A nanobody against a Burkholderia oxidoreductase

How does a small binder grip a surface that offers helix flanks, an exposed strand edge and a cluster of charges side by side? Each calls for different chemistry, and that was the problem posed by this site on an NADPH-dependent oxidoreductase from Burkholderia. All structures and binding outcomes here were predicted by computation, and none came from an experiment.

The target sequence was: MLKALIVSGSHRAQSQSGRVAKTLCQHFLPAHFSSITIHDLSEMDLPFWDEAVWDDASPWDAKLERVRRDQREADALIFVCPEWNGMAPPRLKNYFLFGDTGSLEDKPALIVAISAGVGGAYVVSELRSSGYKNTKLCYIPEHVIIRDVENSLTTAPQFAGDPIAERCRYAIRKLARYADALSEVRSQGSEPGAYPYGM

The starting nanobody was: QVQLQESGGGLVQPGGSLRLSCAASGFTFSDYAMSWVRQAPGEGREWVSTISWDGRDTYYADSVEGRFTIARDNVKNTLYLLMDSLKSDDTAVYYCARQVITPDSVTLGYWGQGTQVTVSS

Here is the predicted structure of the unmutated complex.
């Protein structure tokens, strides 16, 4: 029984990231994942990282524990990530700082980049090159870039034969297969903890 | 208003077959994935099967895979569960369910009244 965690990377209310995340949750993820948890970064009001977020009695304690618990329970992750000025959103970059040891380790992740125009490729490259070191997250070799996002994936009857919808179906099927395989990696028990941090 | 009405339950001998139906109304049926969930006496609810909105993808619990088949007819707004090789462990009330997307998760938020399946040795 596979569990997915989908993260909508925009801090803006009523974002295209939020809409795309909900579309994936309604039409694509249920075929493969029996439990789907949503982290909408526009709603979670996570603090900007500094050392104080680890203090006891912090007003963020429940939010940080939710982030860590939901990551630990997930078998797969989906990041819906707008490209702003060729970069991932600041709130998404900040999100990667709040996991605890092992919460994302050996878990597959799918990047769904979105652009109002013709962009999206830079954010894919940025995410694949960062945020994995101490998380030990495993981005799968597929990703999706949804260009002209306001006019894509808007109404379910229009998904039939649509190249982006078929790409999403394919990528999420592949994500689920990696989730099965990597759950076996995690179930084999840990190596002794000689290397808790990445290089 | 979302309405889901199950039918087709009954008493059957081990190894027998049943076909459950769920008539849906009050929403655009073809926009949603649909699920079957069962509850045995004194047990919690157990997810059984899910079918995608367009019927192209199906997913089954390990306990029923190979024996049960989920299907949908988007013209008739009807969900089906074809149950073969029934076992006493399959005795339960069977519900059809539709997802609800909340800010935090996707859950099964709309349920029918259920139909009883009894597999009697």
């Amino acid at each position: 029984m596979l569990k997915a965690l989908i993260v909508s990377g925009s801090h803006r209310a009523q974002s295209q990231s939020g809409r795309v995340a909900k579309t994936l949750c309604q039409h694509f993820l249920p075929a493969h994942f029996s439990s789907i948890t949503i982290h909408d970064l526009s709603e979670m009001d996570l603090p900007f990282w500094d050392e104080a977020v680890w203090d006891d009695a912090s007003p963020w304690d429940a939010k940080l524990e939710r982030v860590r618990r939901d990551q630990r329970e997930a078998d797969a992750l989906i990041f819906v990530c707008p490209e702003w000025n060729g970069m991932a959103p600041p709130r998404l970059k900040n999100y990667f700082l709040f996991g605890d040891t092992g919460s994302l380790e050996d878990k597959p992740a799918l990047i769904v980049a979105i652009s109002a125009g013709v962009g999206g490729a830079y954010v894919v490259s940025e995410l694949r090159s960062s945020g994995y070191k101490n998380t030990k997250l495993c981005y799968i070799p597929e990703h999706v870039i949804i260009r002209d996002v306001e006019n894509s994936l808007t109404t379910a009857p229009q998904f039939a034969g649509d190249p982006i919808a078929e790409r999403c179906r394919y990528a999420i099927r592949k994500l689920a297969r990696y989730a099965d395989a990597l759950s076996e990696v995690r179930s084999q028990g840990s190596e002794p903890g000689a290397y808790p941090y990445g290089m | 208003q979302v309405q889901l009405q199950e039918s087709g339950g009954g008493l059957v001998q081990p190894g027998g077959s049943l076909r459950l139906s769920c008539a849906a109304s009050g929403f655009t049926f073809s926009d949603y994935a649909m699920s079957w969930v069962r509850q045995a006496p004194g047990e919690g609810r157990e997810w059984v099967s899910t079918i995608s909105w367009d019927g192209r993808d199906t997913y089954y619990a390990d306990s029923v895979e190979g024996r049960f088949t989920i299907a949908r007819d988007n013209v008739k707004n009807t969900l089906y569960l074809l149950m073969d090789s029934l076992k006493s462990d399959d005795t339960a009330v069977y519900y059809c369910a539709r997802q609800v997307i909340t800010p935090d998760s996707v859950t099964l938020g709309y349920w029918g009244q259920g139909t009883q399946v009894t597999v009697s040795s």

Residues were numbered sequentially along each chain, without an antibody numbering scheme. In the binder's CDR1, D31 and Y32 met target Q26, while A33 rested on target P30. In CDR2, W53 lay against target H27, A156 and F159 and hydrogen-bonded to the H27 backbone. Binder D54 formed a salt bridge with target R169, D57 with target R169 and R173, and R56 with target E166. In CDR3, D104 and V106 paired backbone to backbone with target I38 and I36. Each candidate was made from the best design so far, the working design, and compared with it.

The first candidate combined F29L, Q99S and V106I, and the calculation strongly disfavored it. Binder Q99 had hydrogen-bonded to the backbone of target Q26, V106 had nestled against target C25 and I36, and F29 had no lasting contact. The variant could not be placed reliably, and no single mutation could be blamed.

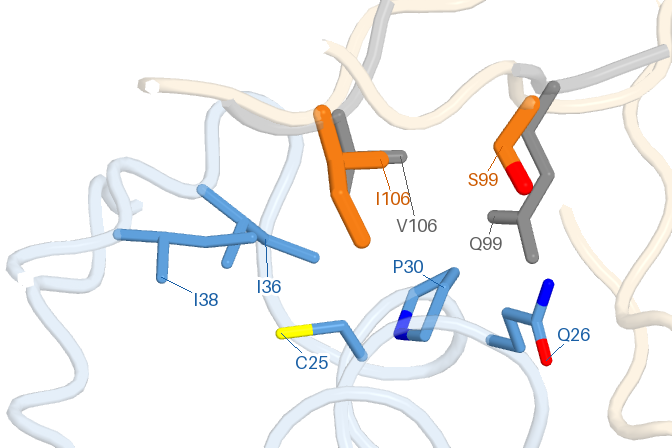
V106I and Q99S near target C25, Q26, P30 and I36, with old side chains gray, new ones orange and target residues blue. In every panel, a dashed line is a polar contact in that particular model; the discussion ignores those that don't recur across predictions.

Next came T58S in CDR2, and predicted affinity increased greatly. Threonine had made no stable contact, and serine, smaller by a methyl group, only grazed target A31. Binder I101 gained contact with target C25, but the contacts hardly explained so large an effect. This became the working design.

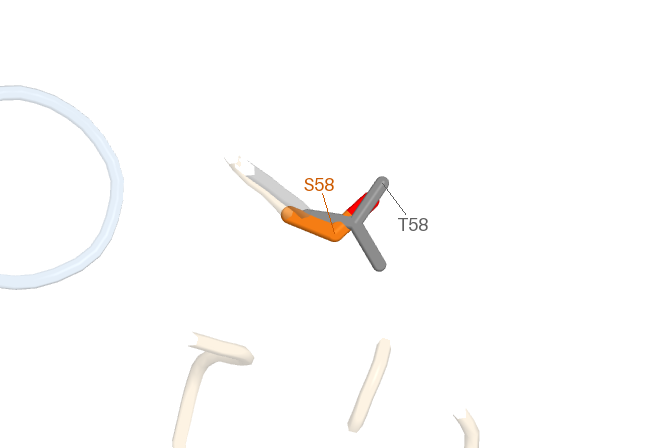
T58S, with no target residue close enough to be drawn.

Q99I, I101V and S105R, all in CDR3, were together strongly favored and carried forward. Binder Q99 had by then been resting on target P30, whereas I99 lay against target Q26. V101 kept isoleucine's contacts with target K22, C25 and Q26, and position 105 still only skimmed the target strand. Binder D57 and Y59 gained contacts with target H32 and S34, respectively, although R56 came near the like charge of target R173. A nonpolar residue at 99 may have suited the helix flank, but its contribution was not isolated.

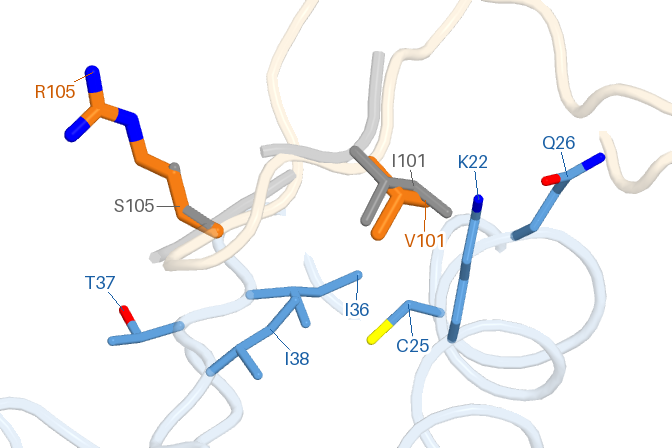
I101V and S105R beside target K22, C25, Q26, I36, T37 and I38.

I51V left predicted affinity essentially unchanged and was not kept. Either side chain only brushed target A31. Binder W53 lost its hydrogen bond to target H27, which suggested that this bond alone was not decisive.

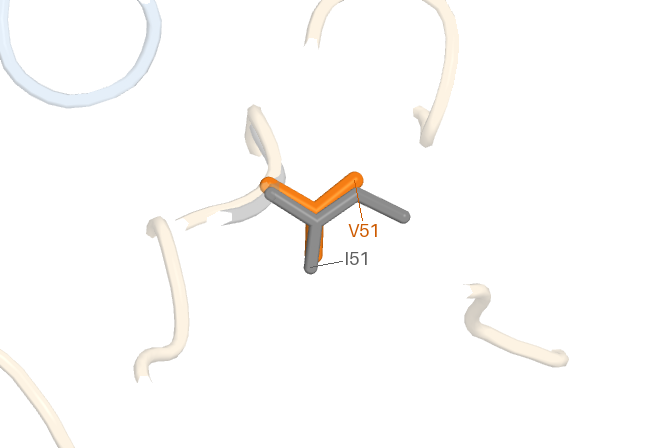
I51V, with no target residue within drawing distance.

With W53L, predicted affinity decreased sharply. Tryptophan had spanned target H27, A156 and F159, and with leucine no dependable binding arrangement emerged. Leucine is hydrophobic too, but lacks the broad face and hydrogen-bond donor of the indole ring, so greasiness alone was apparently insufficient. Tryptophan stayed.

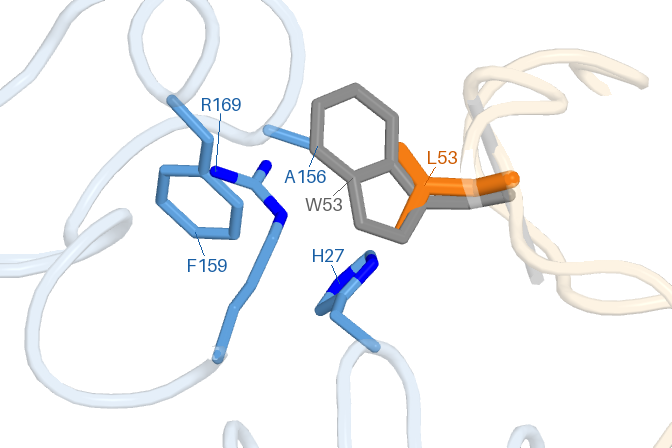
W53L with target H27, A156, F159 and R169.

The next candidate carried S58T, I99P and V101I, and it was heavily disfavored. Proline gave up isoleucine's contact with target Q26, threonine lost the light touch on target A31, and position 101 kept its partners. Proline restricts the backbone and might have distorted CDR3, but this candidate also undid the beneficial T58S, so either could have contributed.

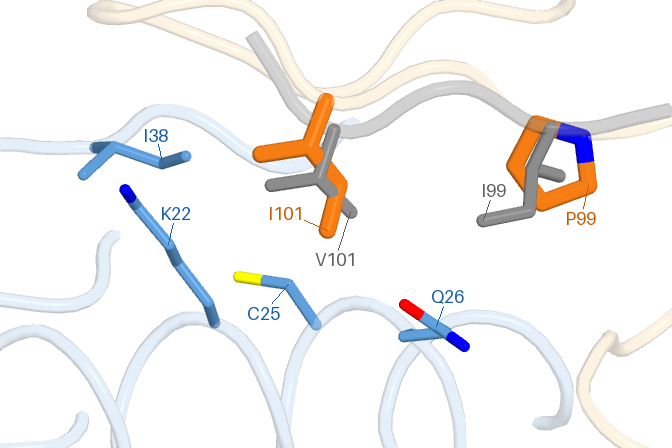
V101I and I99P near target K22, C25, Q26 and I38.

Pairing S58T with R105S restored two starting residues, and predicted affinity decreased. Both positions kept their marginal contacts, 58 with target A31 and 105 with target I36, T37 and I38. Binder W53 lost its hydrogen bond, but that had happened without penalty with I51V. The contacts left the decrease unexplained, and the working design stood.

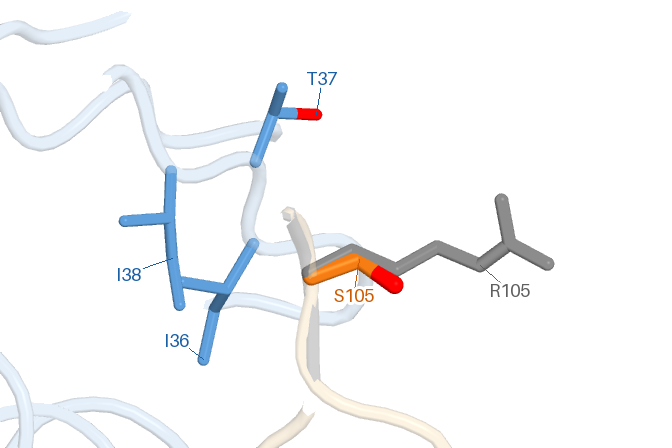
R105S alongside target I36, T37 and I38.

D31F together with V106K was strongly disfavored by the calculation, which found no trustworthy placement for the binder. D31 had made a backbone hydrogen bond to target Q26, and V106 had covered target C25 and I36. Putting a charged lysine against that nonpolar patch was plausibly costly, though the bulky phenylalanine could also have interfered.

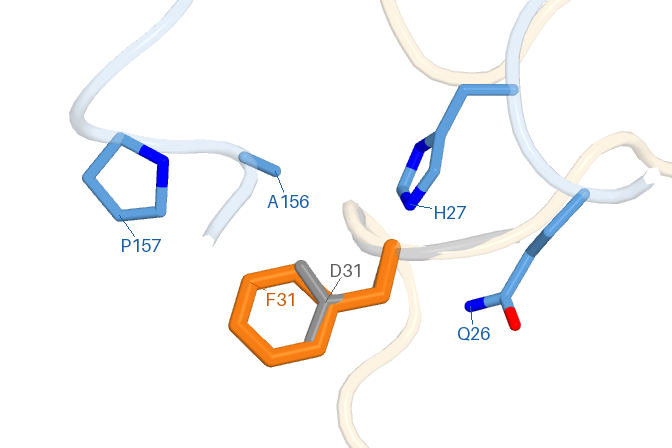
D31F laid onto the earlier design's pose, near target Q26, H27, A156 and P157.

V101I with D104N made no appreciable difference to predicted affinity, and neither was adopted. Position 101 still touched target K22, C25 and Q26. Asparagine preserved the backbone pairing with target I38 and added a hydrogen bond to target R66. Backbone pairing needs no side-chain charge, which may be why a neutral amide was tolerated.

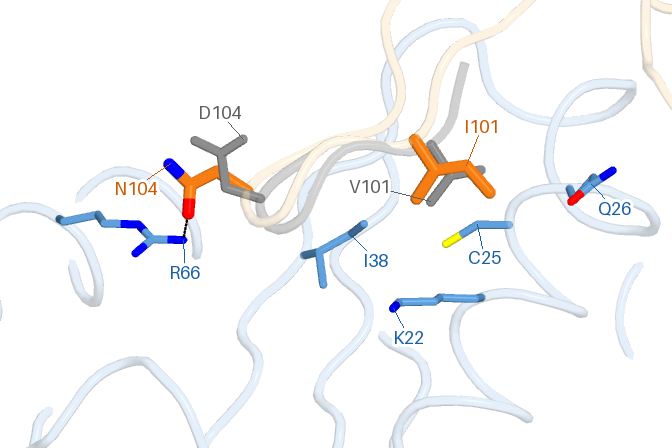
V101I and D104N with target K22, C25, Q26, I38 and R66.

Y59N and P103F then arrived together, and predicted affinity increased, making this the working design. Tyrosine had hydrogen-bonded to the backbone of target L2 and lain across target A31 through S34, while asparagine instead touched target M1. Proline had grazed target I38 and E43, and phenylalanine grazed only I38. Binder R56 gained a backbone hydrogen bond to target R173. That bond may have helped, but the gain could not be assigned to either mutation.

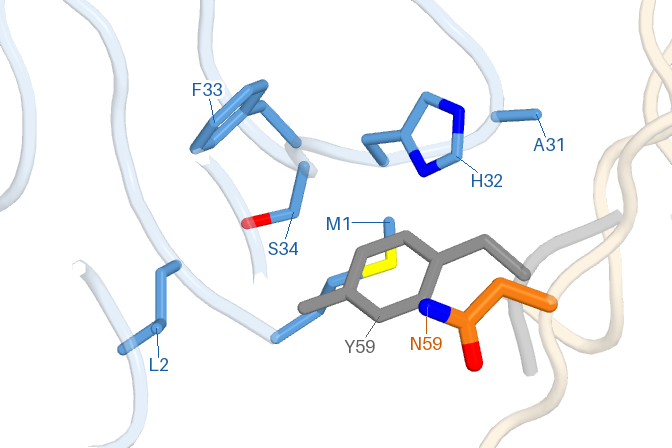
Y59N among target M1, L2, A31, H32, F33 and S34.

For W53I, D54W and R105Y, the result was a steep decrease in predicted affinity, with no credible bound structure. The candidate removed the indole from target H27, A156 and F159, the acid that had paired with target R169, and the arginine beside the target strand. The first loss echoed W53L, although the others may have added to the damage.

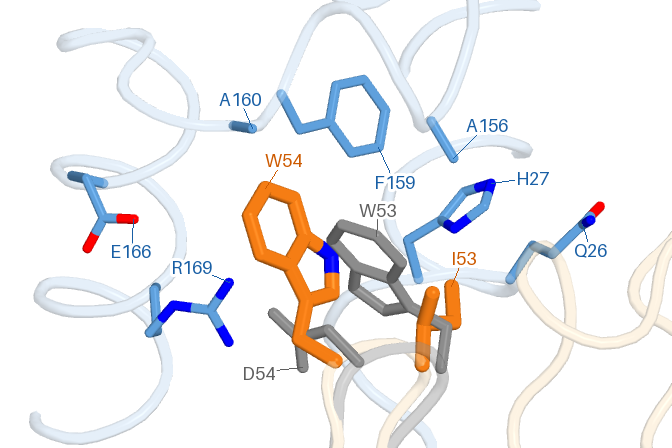
W53I and D54W laid onto the earlier design's pose, near target H27, A156, F159, E166 and R169.

V101I on its own was neither favored nor disfavored. Isoleucine kept the contacts with target C25 and Q26 and lost the one with target K22. The two branched side chains seemed interchangeable here, and valine remained.

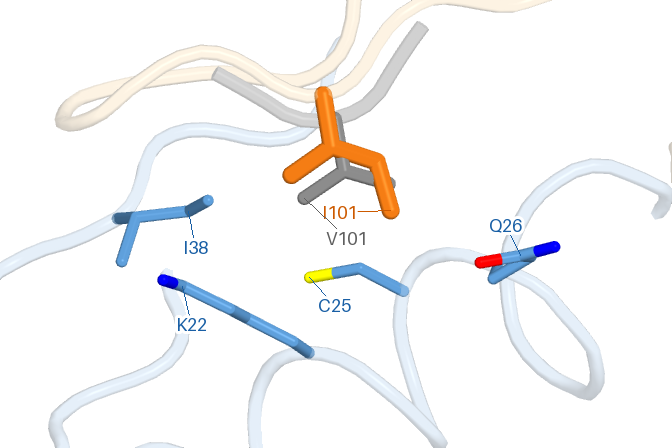
V101I next to target K22, C25, Q26 and I38.

With D31S and S52L, predicted affinity held about level. Position 31 traded its bond to target Q26 for one to the backbone of target A156. Where S52 had only brushed target A31, leucine pressed against target H27, F28, P30 and A31, and binder W53 also reached target P157 and A160. However, binder A33, R56 and D57 lost their respective packing on target P30, hydrogen bond to target R173 and packing on target H32. Gains and losses perhaps cancelled, and the pair was set aside.

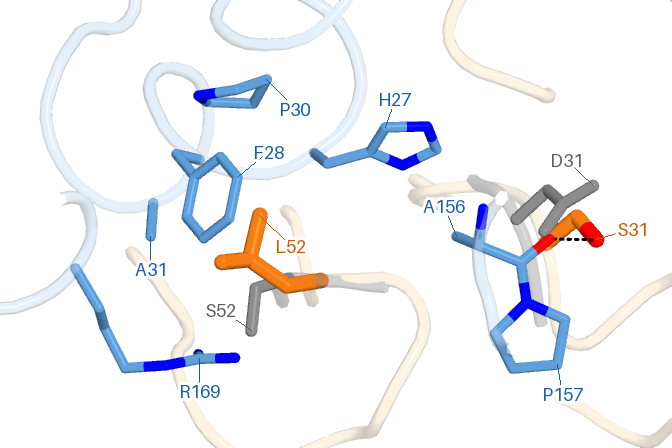
S52L and D31S with target H27, F28, P30, A31, A156 and P157.

The combination of N59Y and R105D was strongly disfavored, and the binder settled into a different pose. Position 59 left target M1 for target L2 and D180, while position 105 lost its faint contact with the strand. Tyrosine had been compatible with the earlier pose, which cast suspicion on the charge reversal at 105 without proving it responsible.

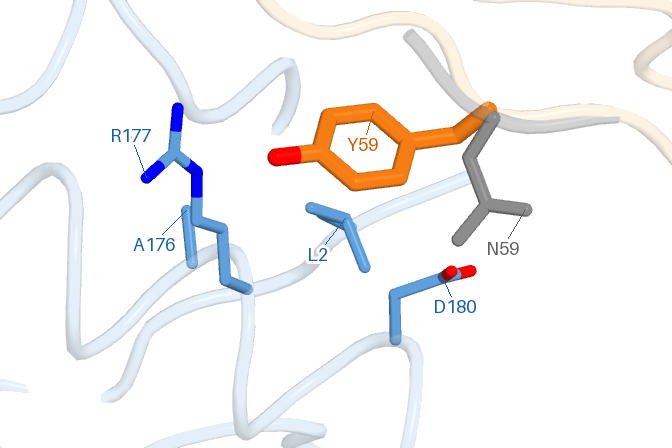
N59Y with the old binder laid onto the new pose, near target L2, A176, R177 and D180.

A candidate bearing A33M, W53N and V106I showed a large decrease in predicted affinity and could not be positioned with any certainty. It enlarged binder A33, which had rested on target P30, and V106, which had rested on target C25 and I36, while swapping the indole for a small amide. Crowding and lost packing were both possible causes.

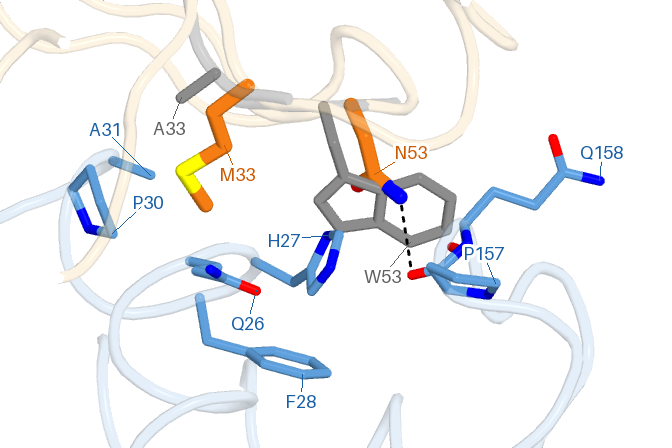
W53N and A33M near target Q26, H27, F28, P30 and P157.

The best design overall was therefore the one that added Y59N and P103F to T58S, Q99I, I101V and S105R. Its predicted affinity was far above that of the start, and its interface was modelled with confidence.

Its sequence was: QVQLQESGGGLVQPGGSLRLSCAASGFTFSDYAMSWVRQAPGEGREWVSTISWDGRDSNYADSVEGRFTIARDNVKNTLYLLMDSLKSDDTAVYYCARIVVTFDRVTLGYWGQGTQVTVSS

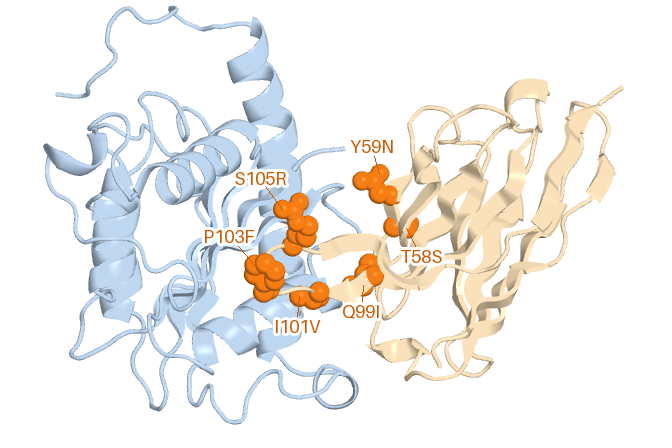
The whole final complex, with the target pale blue, the binder pale orange and side chains that differ from the start as orange spheres.

What, then, did this target want? The predictions favored tryptophan at binder position 53, spread over target H27, A156 and F159. Beside it, the favored designs kept the binder's acidic D54 and D57 facing target arginines and R56 paired with target E166, though none was tested alone. Along the target helix bearing C25 and Q26, they carried branched nonpolar residues, isoleucine at binder 99 and valine at 101, where isoleucine served about equally. At the target's strand edge, they kept backbone pairing through binder 104, where asparagine could replace aspartate, and through valine at 106. At the binder's margins, serine was favored at 58, while N59, F103 and R105 were favored only as parts of combinations.

The clearest thing to avoid was replacing binder W53 with a smaller, nonaromatic residue. Proline at 99, an acid at 105, and isoleucine or lysine at 106 also warranted caution, although each was disfavored only in the company of other mutations.